# Reviewing nanobody designs against a grapevine ADP-ribosyl cyclase

The target was an ADP-ribosyl cyclase/cyclic ADP-ribose hydrolase from Vitis, possibly a single domain of the full protein. The binder was a 113-residue nanobody (VHH), numbered sequentially rather than by an antibody scheme.

Target sequence: MASTSICRASSTSSNPRSYDVFLSFRGGDTRKNFTDHLYTTLATHGIHTFRDDEELEKGGDIAADLSRAIEESRIFIIIFSKNYAYSRWCLNELLKIIECMTRKESMVVPIFYHVPPRDVRNQSGSFDDAFTFHEKDADQKKKEMVEKWRIALTKAANISGWHVENQ

Starting binder: DVQLQASGGGSVQAGGSLRLSCVASQNILEFVAMGWYRQVPGSQRERVALIGDDDAVYAGSVEGRFTISRDNAKNSIYLQMNNLKPEDSAVYYCRATNDFDYWGQGTQVTVSS

Structure prediction before any mutation:
């Protein structure tokens, strides 16, 4: 299991950073158009960007690849979409990003993609629906994880970011 | 366009049972979640039951009495409603969600004492 050590100030000091931007998103929500367009625009401007779909599809140890990408990224763009919180993968990724932000003072830029920031901050609307599933029959370990996810969402939603509303 | 067709409502005496059906026009495996909501005139829709991949969750007021289920071959979800009470009277709407929310037209459930 990936540890929080990838976000600690003392970890991997010998490794050069290889990413300018890390994109955190739920692929099914953002349509390939929005995330693909953002990725292409960053790449066209010479900004080296990590995007899960390409790196994780190549196989290998997904947890290690993700941990390295987070450690090697300068800026984290988190695309909060309607169904983001349904994905335990996205929520665990968010935890690692927030831990990294706290320890390394990395820059985090939330994008609220067709969701009001208050739904992310308070886990209301579609975010409440998702947490209803996460909380079903939760034992003590799962309750602690759910609380960490909620805190991470609230922290991320309190960061100044961009709100995308147009259709 | 995704279409959801809800049916199975009707009138029943308290203590009775009804089974609601919702048929989707596309493969329901493509949705993140589906569910049933209900609304009485003048109130907001309230969540009754949700079903995801393998999990189902219920509003506290119906837990133990209602069961949501899924039949992937028929692109359908169902709500089995047992031990109905007058406060269960409402228009019941099915919902499916992916990038968008899709709602059925509703089916009336009326429970008389």
């Amino acid at each position: 299991m990936a540890s929080t050590s990838i976000c600690r100030a003392s970890s991997t000091s010998s490794n050069p950073r290889s990413y300018d931007v890390f994109l955190s998103f739920r692929g099914g929500d953002t349509r390939k158009n929005f995330t693909d367009h953002l990725y292409t625009t960053l790449a066209t401007h010479g900004i080296h960007t990590f995007r899960d779909d390409e790196e994780l599809e190549k196989g290998g140890d997904i947890a290690a690849d993700l941990s390295r990408a987070i450690e090697e990224s300068r800026i984290f763009i988190i695309i909060f979409s309607k169904n983001y919180a349904y994905s335990r993968w996205c929520l665990n990724e968010l935890l690692k990003i927030i831990e990294c932000m706290t320890r390394k003072e990395s820059m985090v830029v939330p994008i609220f993609y067709h969701v009001p920031p208050r739904d992310v901050r308070n886990q209301s609307g579609s975010f409440d629906d998702a947490f209803t599933f996460h909380e079903k029959d939760a034992d003590q370990k799962k309750k602690e994880m759910v609380e960490k996810w909620r805190i991470a969402l609230t922290k991320a939603a309190n960061i100044s970011g961009w709100h995308v509303e147009n259709q | 366009d995704v279409q959801l067709q809800a049916s199975g409502g009707g009138s029943v005496q308290a203590g009775g049972s009804l089974r609601l059906s919702c048929v989707a026009s596309q493969n329901i495996l493509e949705f993140v979640a589906m569910g049933w909501y209900r609304q009485v005139p003048g109130s907001q829709r309230e969540r009754v039951a949700l079903i995801g991949d393998d999990d189902a969750v219920y509003a506290g007021s119906v837990e133990g009495r209602f069961t949501i289920s899924r039949d992937n071959a028929k692109n359908s979800i169902y709500l089995q409603m047992n031990n109905l009470k007058p406060e269960d009277s409402a228009v019941y709407y099915c919902r499916a969600t992916n990038d968008f929310d899709y709602w059925g037209q509703g089916t009336q459930v009326t429970v008389s004492s």

The site combined helical target residues (G28, D29, N33, Y86, D128, D129, T132, F133) with loop residues (R26, K82, N83, K136), offering aromatic rings amid charges of both signs. Every structure, and every verdict on whether binding rose, fell or held, was computed rather than measured. Each variant was built on and compared with the parent, the best design up to that point.

## I51->L + R95->Q

I51->L + R95->Q likely made a poorer binder than the parent. Binder R95, in CDR3, had formed a salt bridge with target D129 while sitting near the like charge of target K82. I51, in CDR2, had only grazed target F133. The variant had no reliable pose. Neutral glutamine cannot keep a salt bridge, which may explain the loss, though neither swap was tried alone.

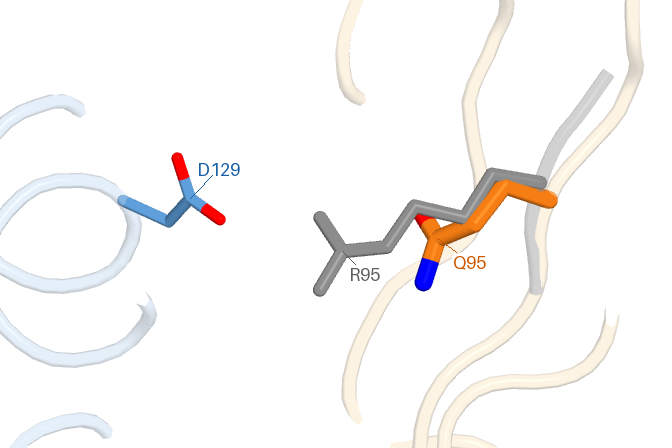
R95->Q beside target D129, with the old side chain gray, the new one orange and target residues blue. Throughout, dashed lines are the polar contacts of just the one model drawn; the text follows the consensus of the predictions, so the two can differ.

## V32->I

Predicted binding after V32->I was worse than the parent's. Binder V32, in CDR1, had rested against target N83 and Y86, and with isoleucine the model could not place the binder confidently. The swap adds just one carbon, suggesting that there is little spare room here.

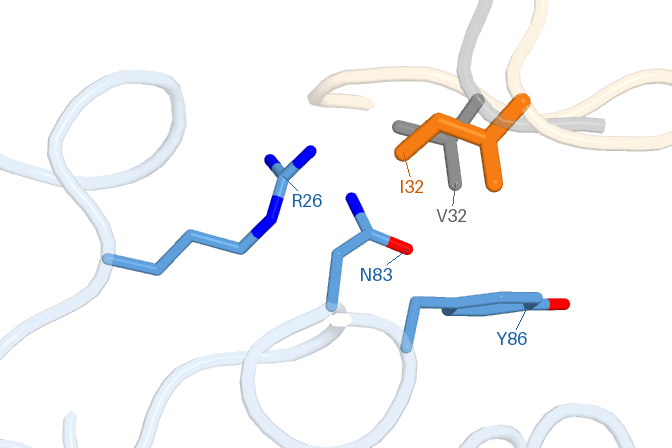
V32->I with target R26, N83 and Y86.

## D99->S + F100->E

My read on D99->S + F100->E was a probable loss in affinity. In the binder's CDR3, D99 had paired with target R31 but also lain against the similarly charged D29, while F100 had brushed target K82. No dependable pose emerged. Serine would relieve the repulsion but give up the salt bridge, and the two swaps' effects could not be separated.

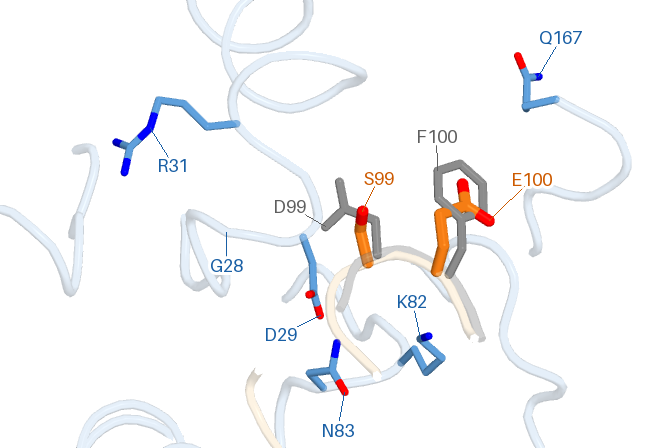
D99->S + F100->E with target G28, D29, R31, K82, N83 and Q167.

## G52->K

Swapped into the parent, G52->K greatly boosted predicted binding. Binder G52, in CDR2, had hardly reached target F133, whereas lysine lay against both Y86 and F133. Its long hydrocarbon stem suits aromatic faces and probably filled space that glycine left empty.

The surrounding contacts shifted too. Binder D55 gained a salt bridge to target K136, and T97 traded its hydrogen bond to target K82 for packing. Binder A33 eased away from Y86, and N98 lost its backbone hydrogen bond to K82. This variant became the parent.

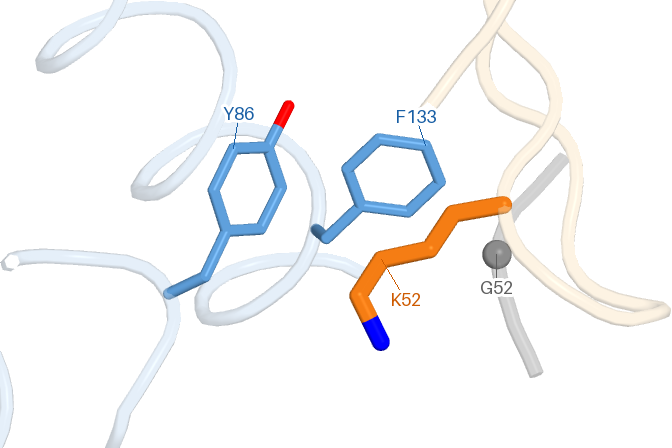
G52->K with target Y86 and F133.

## K52->P + N98->G

With K52->P + N98->G, the binder was expected to fall far short of the parent. K52 had spanned target Y86 and F133, and N98, in CDR3, had made a backbone hydrogen bond to target N83. The variant found no convincing pose. Proline lacks lysine's reach and glycine can loosen a loop, so either could have contributed.

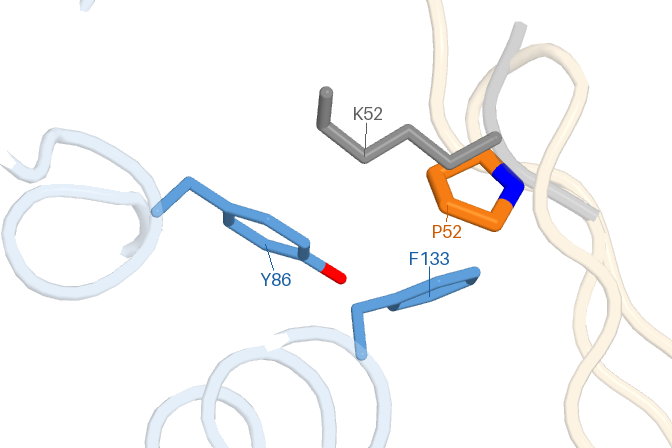
K52->P with target Y86 and F133, the variant laid onto the parent's pose.

## V32->F + T97->S

V32->F + T97->S pushed predicted binding sharply downward. Binder V32 had sat against target N83 and Y86, and T97, in CDR3, against target K82. The binder's placement became uncertain. Phenylalanine may have crowded a spot where even isoleucine fared poorly, while serine removed a methyl group available for packing.

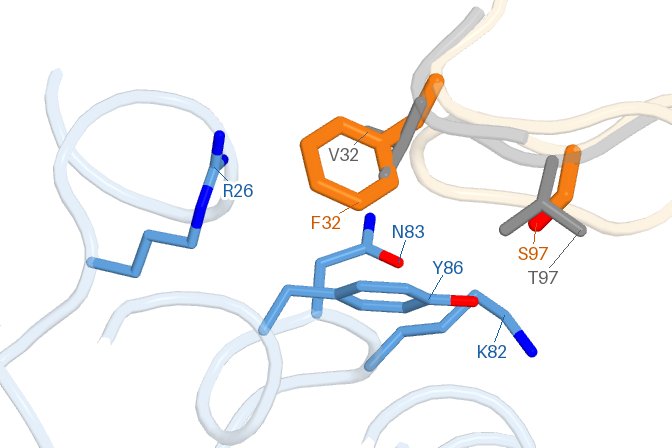
V32->F + T97->S with target R26, K82, N83 and Y86.

## T97->I + D101->S

T97->I + D101->S likely made a far poorer binder than the parent. Both CDR3 residues had engaged target K82, T97 by packing and D101 through a salt bridge. No trustworthy pose remained. Losing both a hydroxyl and a negative charge plausibly left that lysine short of polar partners.

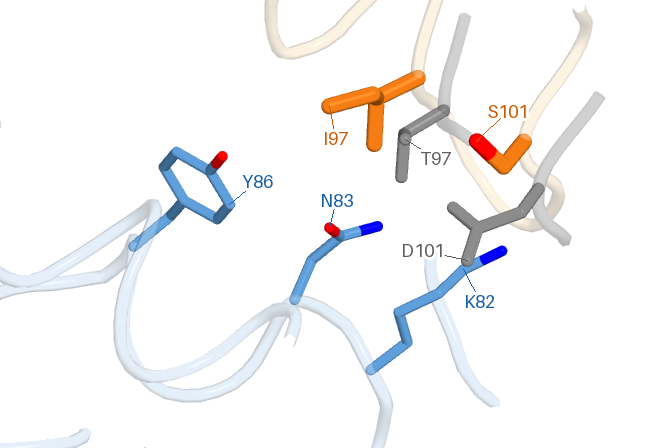
T97->I + D101->S with target K82, N83 and Y86.

## A33->G

Computed binding after A33->G was worse than the parent's. Binder A33, in CDR1, had only skimmed target Y86, and glycine made no consistent contact. So small a contact hardly explains the result, and added backbone flexibility may have mattered.

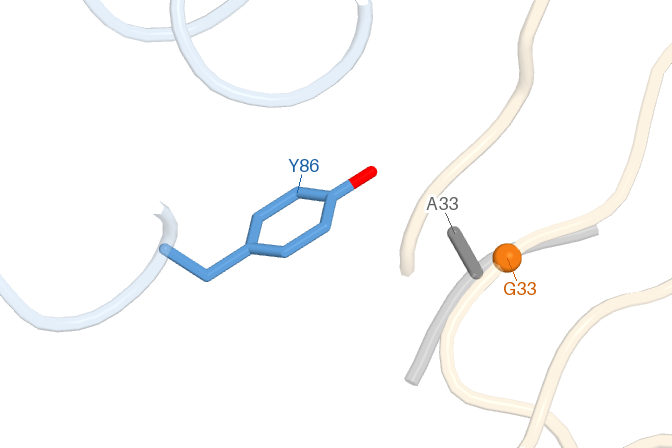
A33->G beside target Y86.

## L50->S + D101->E

I read L50->S + D101->E as a probable large loss in affinity. Binder L50, in CDR2, had leaned on target D129 and F133, while D101 paired with target K82. The model settled on no firm pose. Serine would strip hydrophobic cover from F133, and glutamate, though still negative, might be too long for the original pairing.

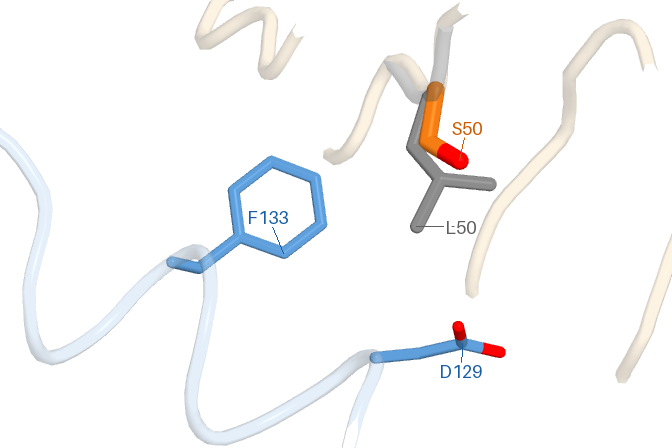
L50->S with target D129 and F133, the variant laid onto the parent's pose.

## K52->D + D99->P

Introduced into the parent, K52->D + D99->P impaired predicted binding. The binder also adopted a different pose. Position 52 left target Y86 and F133 for a salt bridge with target R88, while position 99 gave up its packing and salt bridge with target R31 to rest on N92. A short, acidic side chain is a poor match for aromatic faces, and the new contacts apparently did not repay those lost.

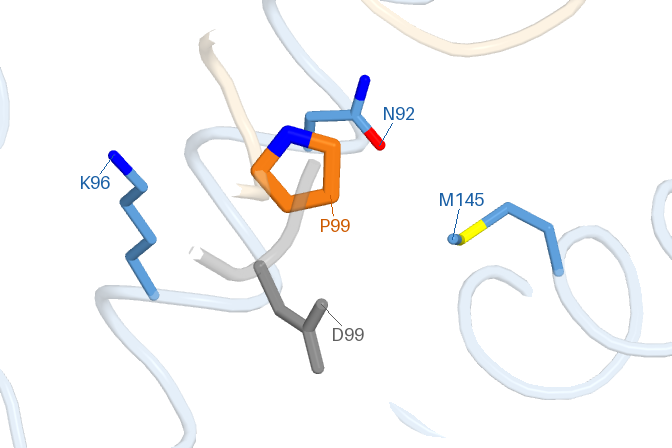
D99->P with target N92, K96 and M145, the old binder laid onto the new pose.

## V57->E

Carrying V57->E, the binder was predicted to underperform the parent by a wide margin. V57, in CDR2, had nestled against target T132, F133 and K136, and the glutamate variant had no credible pose. Nearby K136 might seem to invite an acid, but the result suggests that this position needs nonpolar packing more than a charge partner.

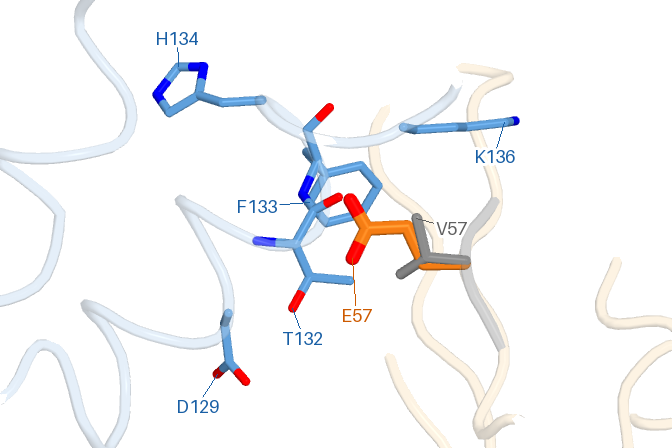
V57->E with target D129, T132, F133, H134 and K136, the variant laid onto the parent's pose.

## V32->F + D99->L

V32->F + D99->L drove modelled binding steeply downward. The swaps replaced the binder valine against target N83 and Y86 and the aspartate paired with target R31, leaving no reliable pose. Crowding at position 32 would fit the earlier results, but this pair could not show what leucine did on its own.

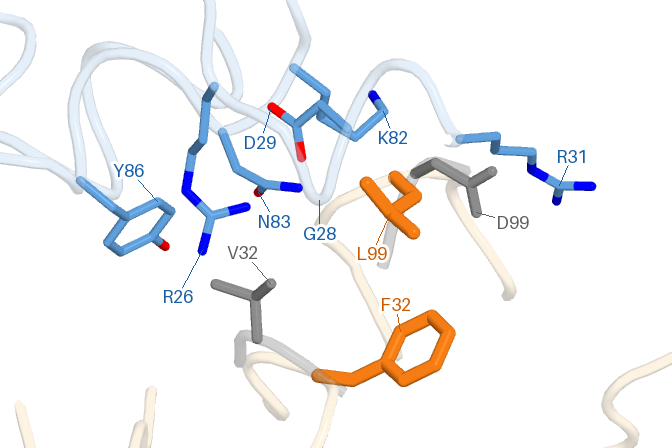
V32->F + D99->L with target R26, G28, D29, R31, K82, N83 and Y86, the variant laid onto the parent's pose.

## D99->L + F100->E

D99->L + F100->E likely made a better binder than the parent. Both binder residues had lain against target R31, with D99 also forming a salt bridge. Now L99 rested on target D29, and E100 made a backbone hydrogen bond to target K82. Binder T97 switched from packing on K82 to hydrogen bonding with it.

Leucine can sit beside D29 without charge repulsion, which may have helped, but the credit belongs to the pair. Each swap had appeared in a losing variant, with a different partner and, for F100->E, a different parent. Both were carried forward.

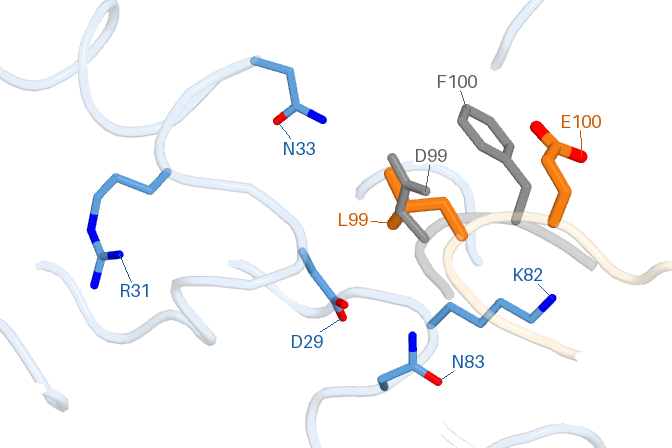
D99->L + F100->E with target D29, R31, N33, K82 and N83.

## V32->Y + L50->V

Predicted binding after V32->Y + L50->V was far worse than the parent's. Binder V32 had contacted target N83 and Y86, and L50 had covered target D129 and F133. The variant could not be placed with confidence. Tyrosine may have been too bulky for the first spot and valine too short for the second.

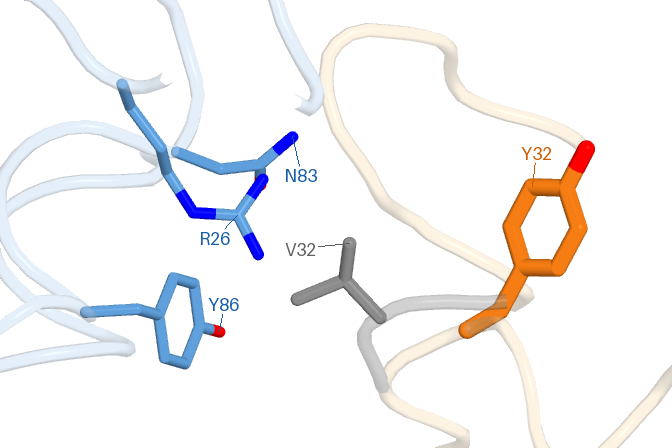
V32->Y with target R26, N83 and Y86, the variant laid onto the parent's pose.

## A33->V + L99->A

My read on A33->V + L99->A was probably no real difference in affinity. Binder V33 reached both target Y86 and F133, where alanine had only grazed Y86. Meanwhile, A99 gave up leucine's packing on target D29 for glancing contacts with G28, D29, K82 and N83.

Around target K82, binder T97 and D101 gained packing, T97 and E100 lost their hydrogen bonds, and R95's like charge was no longer close. Gains and losses may have cancelled. The parent was kept.

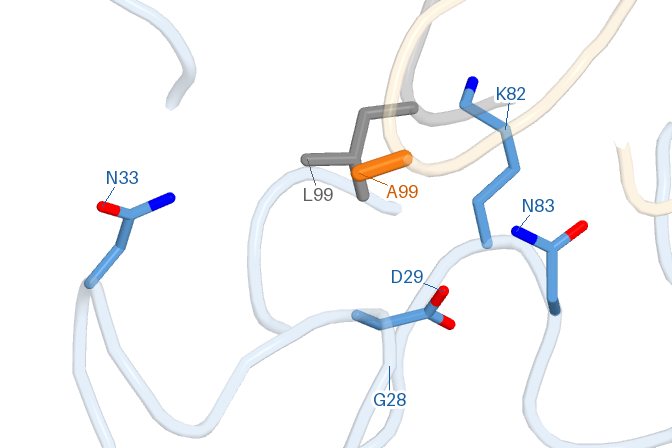
L99->A with target G28, D29, N33, K82 and N83.

## A33->V + K52->R

Swapped into the parent, A33->V + K52->R boosted predicted binding. Binder V33 again turned a glancing contact into packing on target Y86 and F133. R52 kept lysine's contacts with both rings, although it came near the like charge of target R26. At target K82, binder T97 returned from hydrogen bonding to packing, E100 lost its backbone hydrogen bond, and R95 was no longer close.

Arginine's flat guanidinium group suits aromatic rings, and fuller coverage of them probably outweighed the repulsion. Neither swap was isolated, and both were kept.

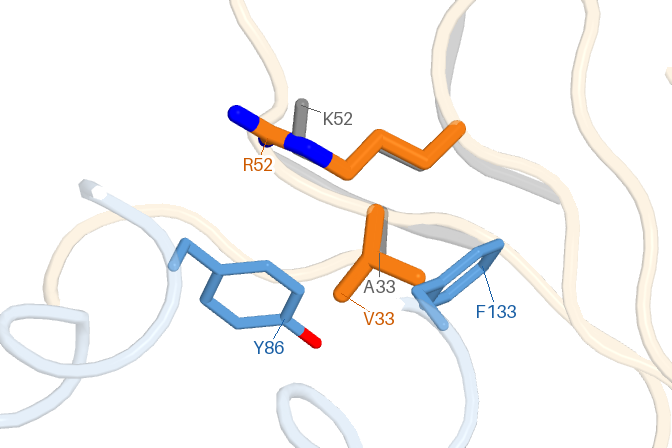
A33->V + K52->R with target Y86 and F133.

## The final design

The last variant was the best overall, with a confidently modelled interface and far better predicted binding than the start. It carried A33->V + G52->R + D99->L + F100->E.

Final binder: DVQLQASGGGSVQAGGSLRLSCVASQNILEFVVMGWYRQVPGSQRERVALIRDDDAVYAGSVEGRFTISRDNAKNSIYLQMNNLKPEDSAVYYCRATNLEDYWGQGTQVTVSS

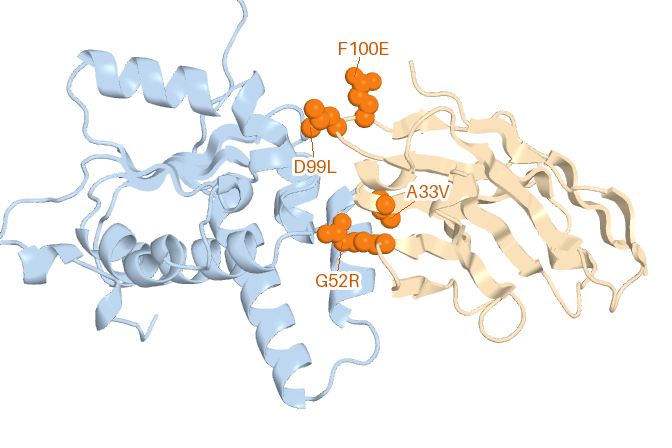
The whole final complex, with the target pale blue, the binder pale orange and side chains that differ from the start as orange spheres.

## What this target wants

The predictions favored covering target Y86 and F133. The clearest gain came from a long, basic side chain at binder position 52, first lysine and finally arginine. Around it, the best design used valine at 32, 33 and 57 and leucine at 50.

Complementary charges framed that packing: binder framework R47 with target D128 and D129, R95 with D129, D55 with K136, and D101 with K82. Of these, R47 and D55 were never varied. In CDR3, the predictions favored keeping T97 against target K82 and N98's backbone bond to N83, and taking L99 and E100 together.

They disfavored a larger residue at 32, glycine at 33 and glutamate at 57. Shortening L50, replacing R95 or D101, and putting proline or aspartate at 52 also accompanied predicted losses, but only in paired swaps, so those warnings are less certain.